# Side-chain swaps in a helical minibinder against an ArsR family regulator

Target, a bacterial ArsR family transcriptional regulator: MPTDVFSALANPVRRKLLDCLRDGPRAVNDLAGEFELSRPAISEHLQVLRLARLVREEPRGRQRYYHLEPDPLAEVRQWLHPFEHYWRGRLRALRDVLDEENP

Starting binder, 83 residues: SEKKKRELKDSVDAIEASMPVLHATAKALIDAIEAAGDKDPKKTIDLLEQLSDTNAALMQGIKDIGELEEKVKEFKEAEAASQ

Predicted starting complex, target first:
Amino acid sequence: MPTDVFSALANPVRRKLLDCLRDGPRAVNDLAGEFELSRPAISEHLQVLRLARLVREEPRGRQRYYHLEPDPLAEVRQWLHPFEHYWRGRLRALRDVLDEENP
Amino acid sequence: SEKKKRELKDSVDAIEASMPVLHATAKALIDAIEAAGDKDPKKTIDLLEQLSDTNAALMQGIKDIGELEEKVKEFKEAEAASQ
Repeated sequence: MPTDVFSALANPVRRKLLDCLRDGPRAVNDLAGEFELSRPAISEHLQVLRLARLVREEPRGRQRYYHLEPDPLAEVRQWLHPFEHYWRGRLRALRDVLDEENP
Repeated sequence: SEKKKRELKDSVDAIEASMPVLHATAKALIDAIEAAGDKDPKKTIDLLEQLSDTNAALMQGIKDIGELEEKVKEFKEAEAASQ
């Protein structure tokens, strides 16, 4: 289930980080300089985004650069279809139980 | 007890009315994000925020279904005990 994508997007700092990546990859030091946050705090946000597959990291020498993922919603699309069957099935089962007295 | 049964059915009806709309909204937002691509990052971020809000509503609907499942179970157990 792709709840990691939605959790990652719920934080405004992480949404701003994604916006910062729109024009190309950025190193952690460059991103930290644009926020009033420490380098470890920015790195932590970036790891949340990476685990949610919204960004990918690229080592360049001693630094890591982060790229916006080209198709960040692939897993959400695959999840959404079976999710509909999931809640429809549960609602149908509830209705069936409540209607049992009238076969 | 028929009043309680009707209340439970009304709750099912309410969720059945809302969940398809939320689901369709999520699909439309995904399509809009894909169409925006890299051309309009501010629009993409706004659409992602809307998708997050829509997902929160879908998850609340799942929670409501779970709570309703417990209420229906309790109702049926009480009904069986009365017979």

The binder's two helices lay along a largely helical site. Target F6, L9, L73, W79, L80, F83, W87, L91, L94 and L98 formed a long hydrophobic strip, bordered by charged target residues including R15, R77, E84, R88, R90, R95 and D99.

All structures and binding effects here, however plausible, were predicted rather than measured. Each variant was built on the running best, initially the starting binder. Residues belong to the binder unless marked as the target's.

## The polar borders of the strip

E34W/G66Y ranked lower than the start. E34 had formed a salt bridge with target R77, which tryptophan cannot replace, while G66 had only grazed target R90. The model could not place this variant reliably, so its new contacts were unknown.

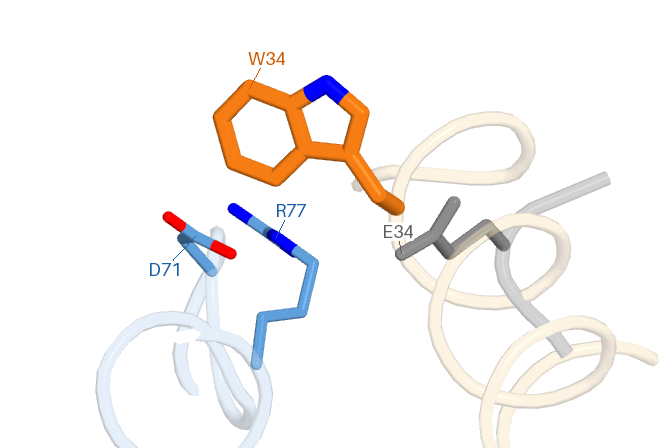
E34W beside target D71 and R77, with the old side chain gray, the new one orange and target residues blue. In every panel, a dashed line is a polar contact in that particular model; only those that persist from model to model count as bonds in the text.

K5R/P20T was a far better predicted binder and became the running best. K5 had hydrogen-bonded to the backbone of target L98, and arginine, with its broader donor group, also reached that of target E100. T20 replaced proline's contact with target W87 by a hydrogen bond to target R88, which also gained a salt bridge from E16. Either swap could have contributed.

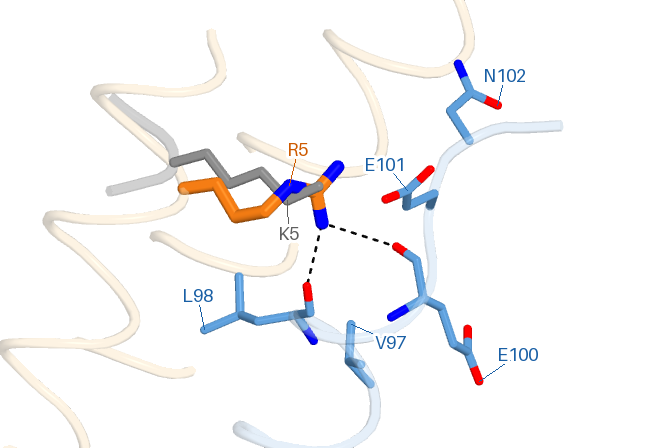
K5R near target L98 and E100.

S52A/N55Y left the ranking about where it was and was not kept. Tyrosine retained asparagine's contact with target F6, reached target W79 and hydrogen-bonded to target T3. Alanine sat more loosely against target L9 than serine had, so gains and losses may have cancelled.

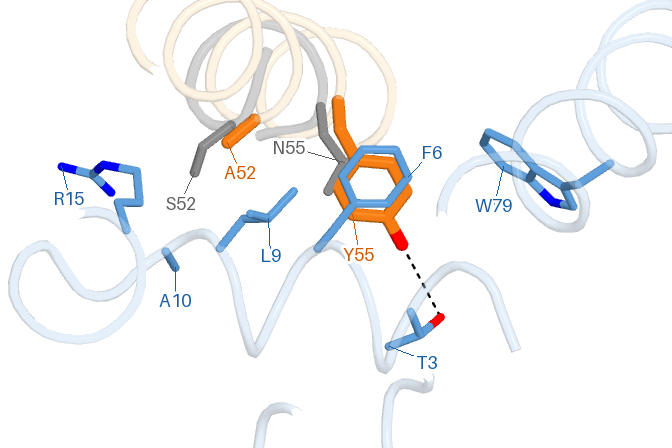
N55Y and S52A with target T3, F6, L9 and W79.

The calculation neither favored nor disfavored R6Q/H23N, and the running best stood. Position 6 made no lasting target contact in either form. Asparagine gave up histidine's packing against target L80 and hydrogen bond to target E84 but bonded to target W87, apparently an even exchange.

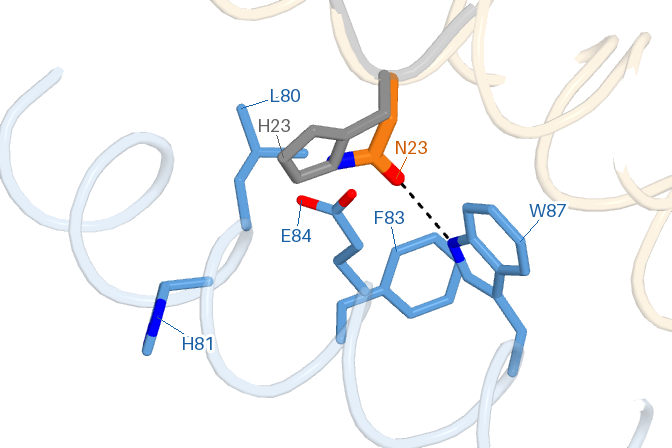
H23N among target L80, E84 and W87.

## Around the target's C-terminal helix

K9R/L51Q/E69R was far less likely to bind, by the model. E69 had paired with target R90, and arginine turned that attraction into a probable repulsion. R9 kept the salt bridge to target D99 but approached the like charge of target R95. Polar Q51 lay against target F6, whereas leucine had met target L73.

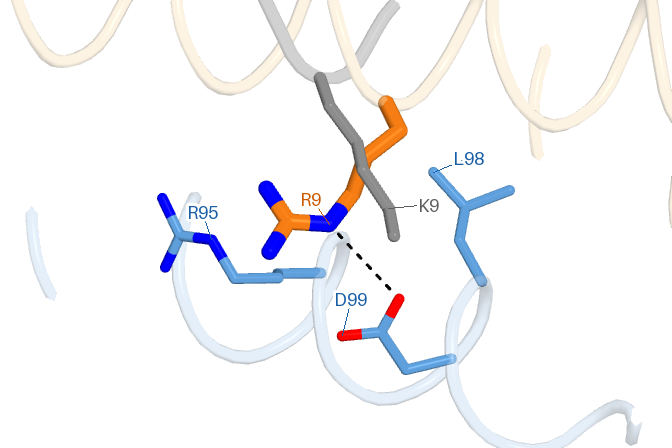
K9R with target R95, L98 and D99.

M19W/K27F/E69Q ranked far lower. M19 had rested on target W87, K27 had brushed target L80, and E69 had supplied the charge for target R90. Crowding and a lost salt bridge were possible causes, but there was no dependable model of the complex to check.

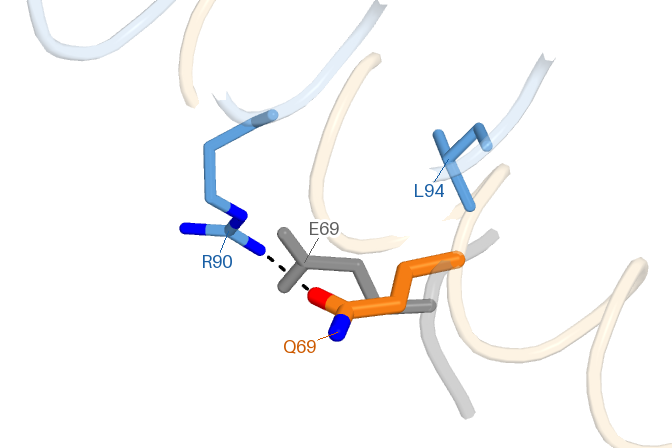
E69Q with target R90 and L94.

E69V/E79T was expected to be a weaker binder. Valine preserved packing against target L94 but could not pair with target R90, and T79 lost glutamate's contact with target N102. Each of these variants lacking E69 had fallen, suggesting that its charge mattered, although it was never swapped alone.

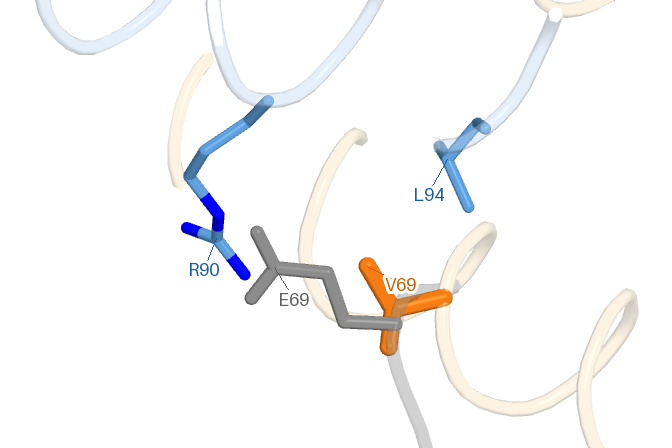
E69V beside target R90 and L94.

R5K/P41N/S52G ranked about level with the running best and was set aside. Lysine lost arginine's backbone hydrogen bonds to target L98 and E100, glycine lost serine's contact with target L9, and N41 reached target R22. Tolerance of the return to lysine hinted that P20T had driven the earlier gain, though the accompanying swaps could have masked a loss.

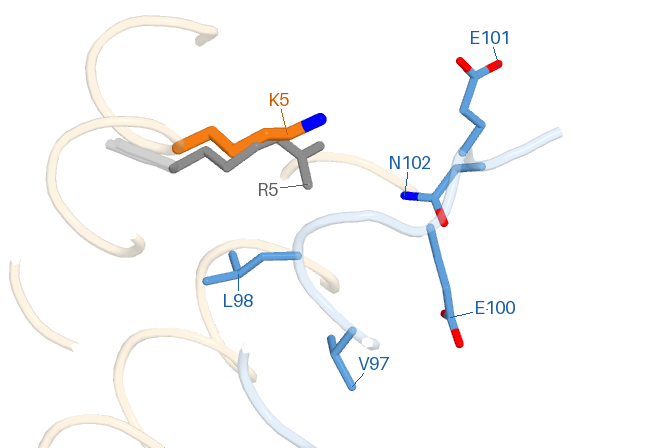
R5K near target L98 and E100.

## The aromatic middle of the site

P41V/I62V/G66P was disfavored by the calculation. V41 found target R22 and L68, but the shorter V62 kept only target F83, losing target Y86. P66 engaged target R90 as little as glycine had. Proline lacks a backbone hydrogen-bond donor and may have strained the binder's second helix.

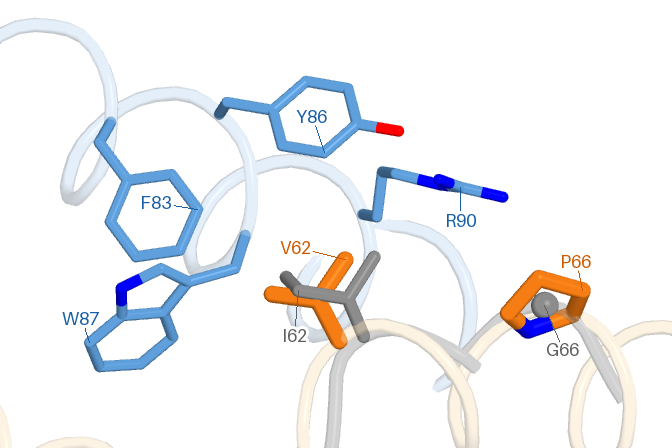
I62V and G66P with target F83, Y86 and R90.

H23W/P41D/G66Y made a poorer predicted binder. Tryptophan kept histidine's partners and added target F83 and W87, Y66 hydrogen-bonded to target Y86 and R90, and D41 met target R22. However, A26 came away from target L80, and L48 from target R15. The larger rings may have gained local contact at the expense of the overall fit.

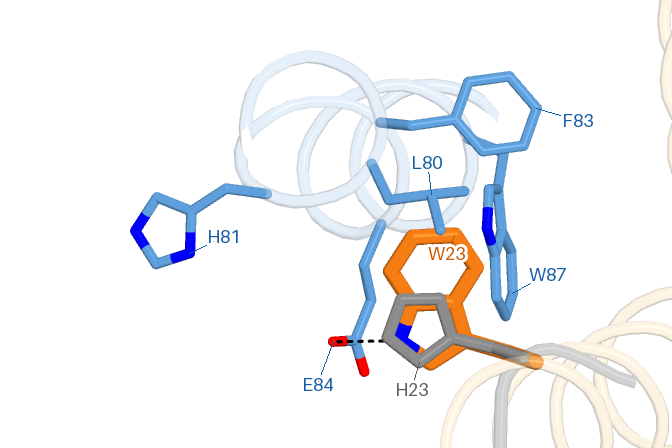
H23W among target L80, F83, E84 and W87.

With T20F/H23Y/V72I, the design ranked far lower. Phenylalanine lost threonine's hydrogen bond to target R88 and offered little packing in return. I72 no longer met target V97, and V12 lost target L94. Y23 added contact with target W87 and a bond to the backbone of target L80, evidently without compensating.

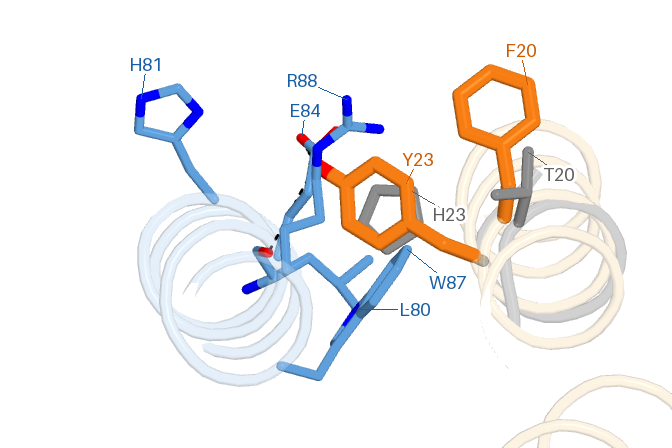
H23Y and T20F with target L80, E84, W87 and R88.

E49F/L58Y was more likely to bind, by the model, and became the running best. F49 gave up a salt bridge with target R15 but still lay against it, and also reached target L9 and L18, a patch that plausibly suited a nonpolar ring. Y58 extended leucine's contact with target F83 to target W79, L80 and W87, hydrogen-bonding to the last. The two contributions could not be separated here.

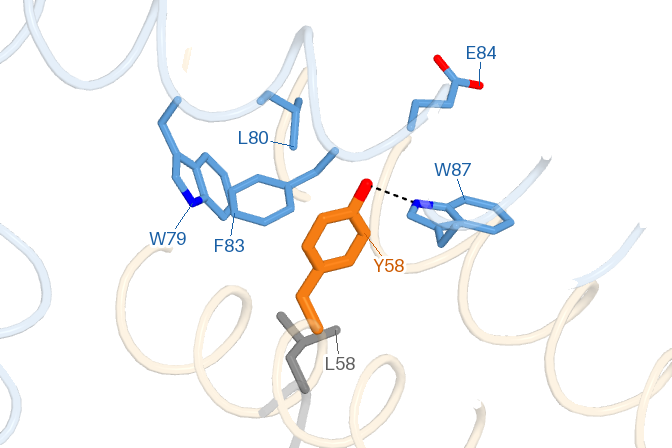
L58Y among target W79, L80, F83 and W87.

The calculation disfavored S52A/N55V/G66S against the new running best. In that design, S52 had hydrogen-bonded to target R15 and N55 to target W79. Alanine and valine kept the packing but lost both bonds, and valine is also a weak helix former. A new bond from S66 to target R90 did not rescue the variant.

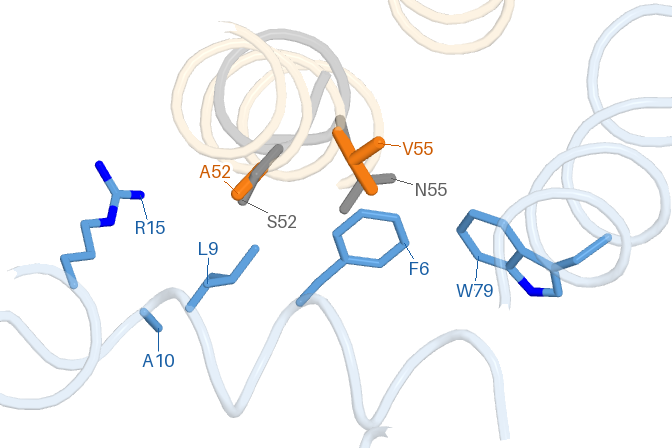
S52A and N55V with target F6, L9, R15 and W79.

D38T/S52G/Y58L ranked higher and was carried forward. In the binder's loop, T38 reached target E69, where aspartate had had no stable partner, and removing a negative charge near that glutamate may have helped. G52 made only glancing contacts, and L58 retained just target F83. Elsewhere, I30 gained target L73 and R77, and D31 formed a salt bridge with target R77. Tyrosine's extra contacts at position 58 were thus dispensable in this combination.

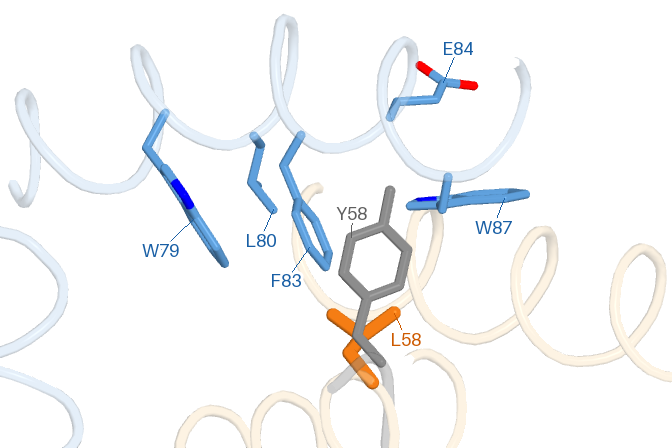
Y58L among target W79, L80, F83 and W87.

## Target R77 and its hydrophobic neighbors

D31E/D53E was expected to be a much weaker binder. Both swaps preserved charge, yet the salt bridges from D31 to target R77 and from D53 to target R15 disappeared, and neither glutamate found a lasting partner. One extra methylene probably put each carboxylate out of position.

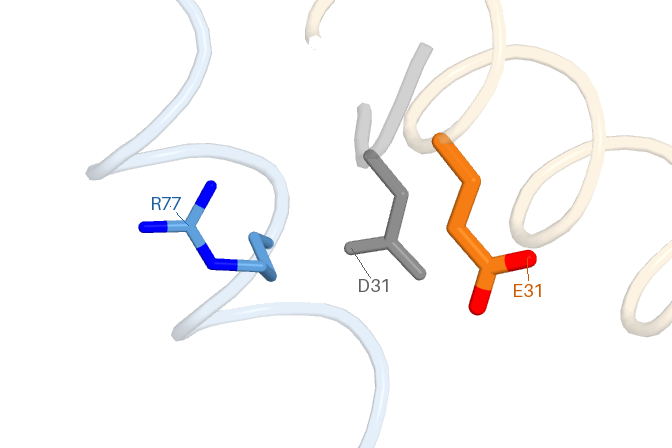
D31E beside target R77.

I30Q/L51I was strongly disfavored by the calculation. I30 had nestled against target L73, V76 and R77. Glutamine kept only the arginine, bonding to its backbone, while position 51 shifted from target F6 to target W79. D31's salt bridge and T38's contact also vanished, suggesting that hydrophobic fit held this region in place.

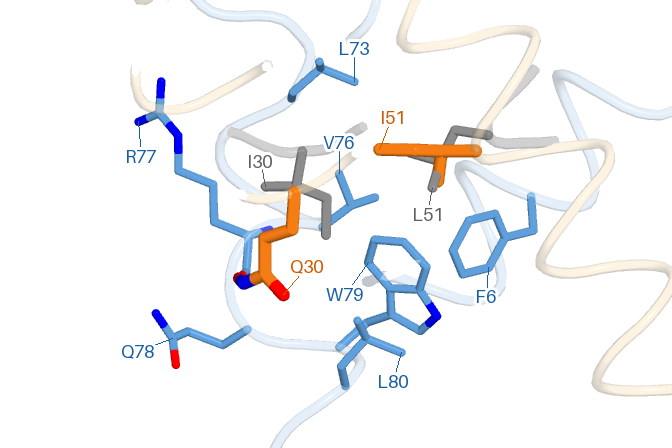
I30Q and L51I with target F6, L73, V76, R77 and W79.

## The target's tail and the binder's second helix

R5I/K9L/K42Y was about as likely to bind as the running best, by the model, and was not adopted. I5 traded backbone hydrogen bonds for packing against target E101 and N102. L9 lost the salt bridge to target D99 but lay against target R95 and L98. Y42 hydrogen-bonded to target R22 and D23, where lysine had hardly engaged, perhaps balancing those losses.

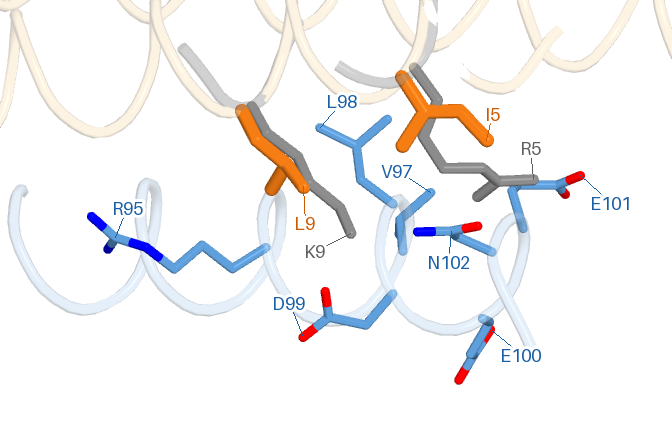
R5I and K9L with target R95, L98, D99, E101 and N102.

D53Y/M59I was a far poorer predicted binder. Tyrosine removed the salt bridge to target R15, and isoleucine lost methionine's packing against target W79 and F83. Neither new side chain held a target contact. Methionine's length and flexibility probably let it reach rings that branched isoleucine could not.

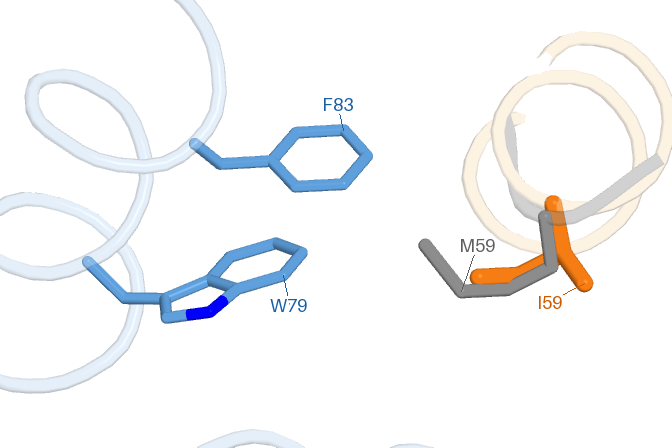
M59I with target W79 and F83.

## The whole interface

The overall best carried K5R/P20T/D38T/E49F/S52G. It ranked far higher than the start, and its interface was predicted with confidence.

Its sequence: SEKKRRELKDSVDAIEASMTVLHATAKALIDAIEAAGTKDPKKTIDLLFQLGDTNAALMQGIKDIGELEEKVKEFKEAEAASQ

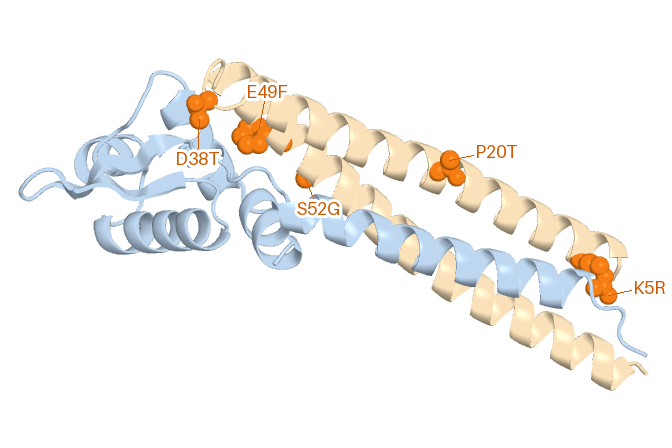
The whole final complex, target pale blue and binder pale orange, with side chains that differ from the start as orange spheres.

The predictions favored continuous nonpolar cover of the target's strip. In the best design, I30 lay on target L73 and V76, L51 on target F6, M59 on target W79 and F83, I62 on target F83 and Y86, and V12 and V72 around target L94. F49 covered target R15 and L18, and leucine sufficed at position 58.

Along the borders, they favored acids of the right length facing the target's arginines: D31 and E34 for target R77, D53 for target R15, E69 for target R90, and E16 for target R88 and R95. Small, polar threonine appeared in favored variants at positions 20 and 38, while position 5 tolerated several side chains.

Disfavored variants removed the charge at position 69, lengthened the aspartates, made position 30 polar, shortened the reach of positions 59 or 62, put large rings at positions 20 or 23, or replaced G66. These swaps came in groups, so their individual effects remain inferences. Overall, the predictions favored side chains matched to the target in length and charge over bulk that merely added contacts.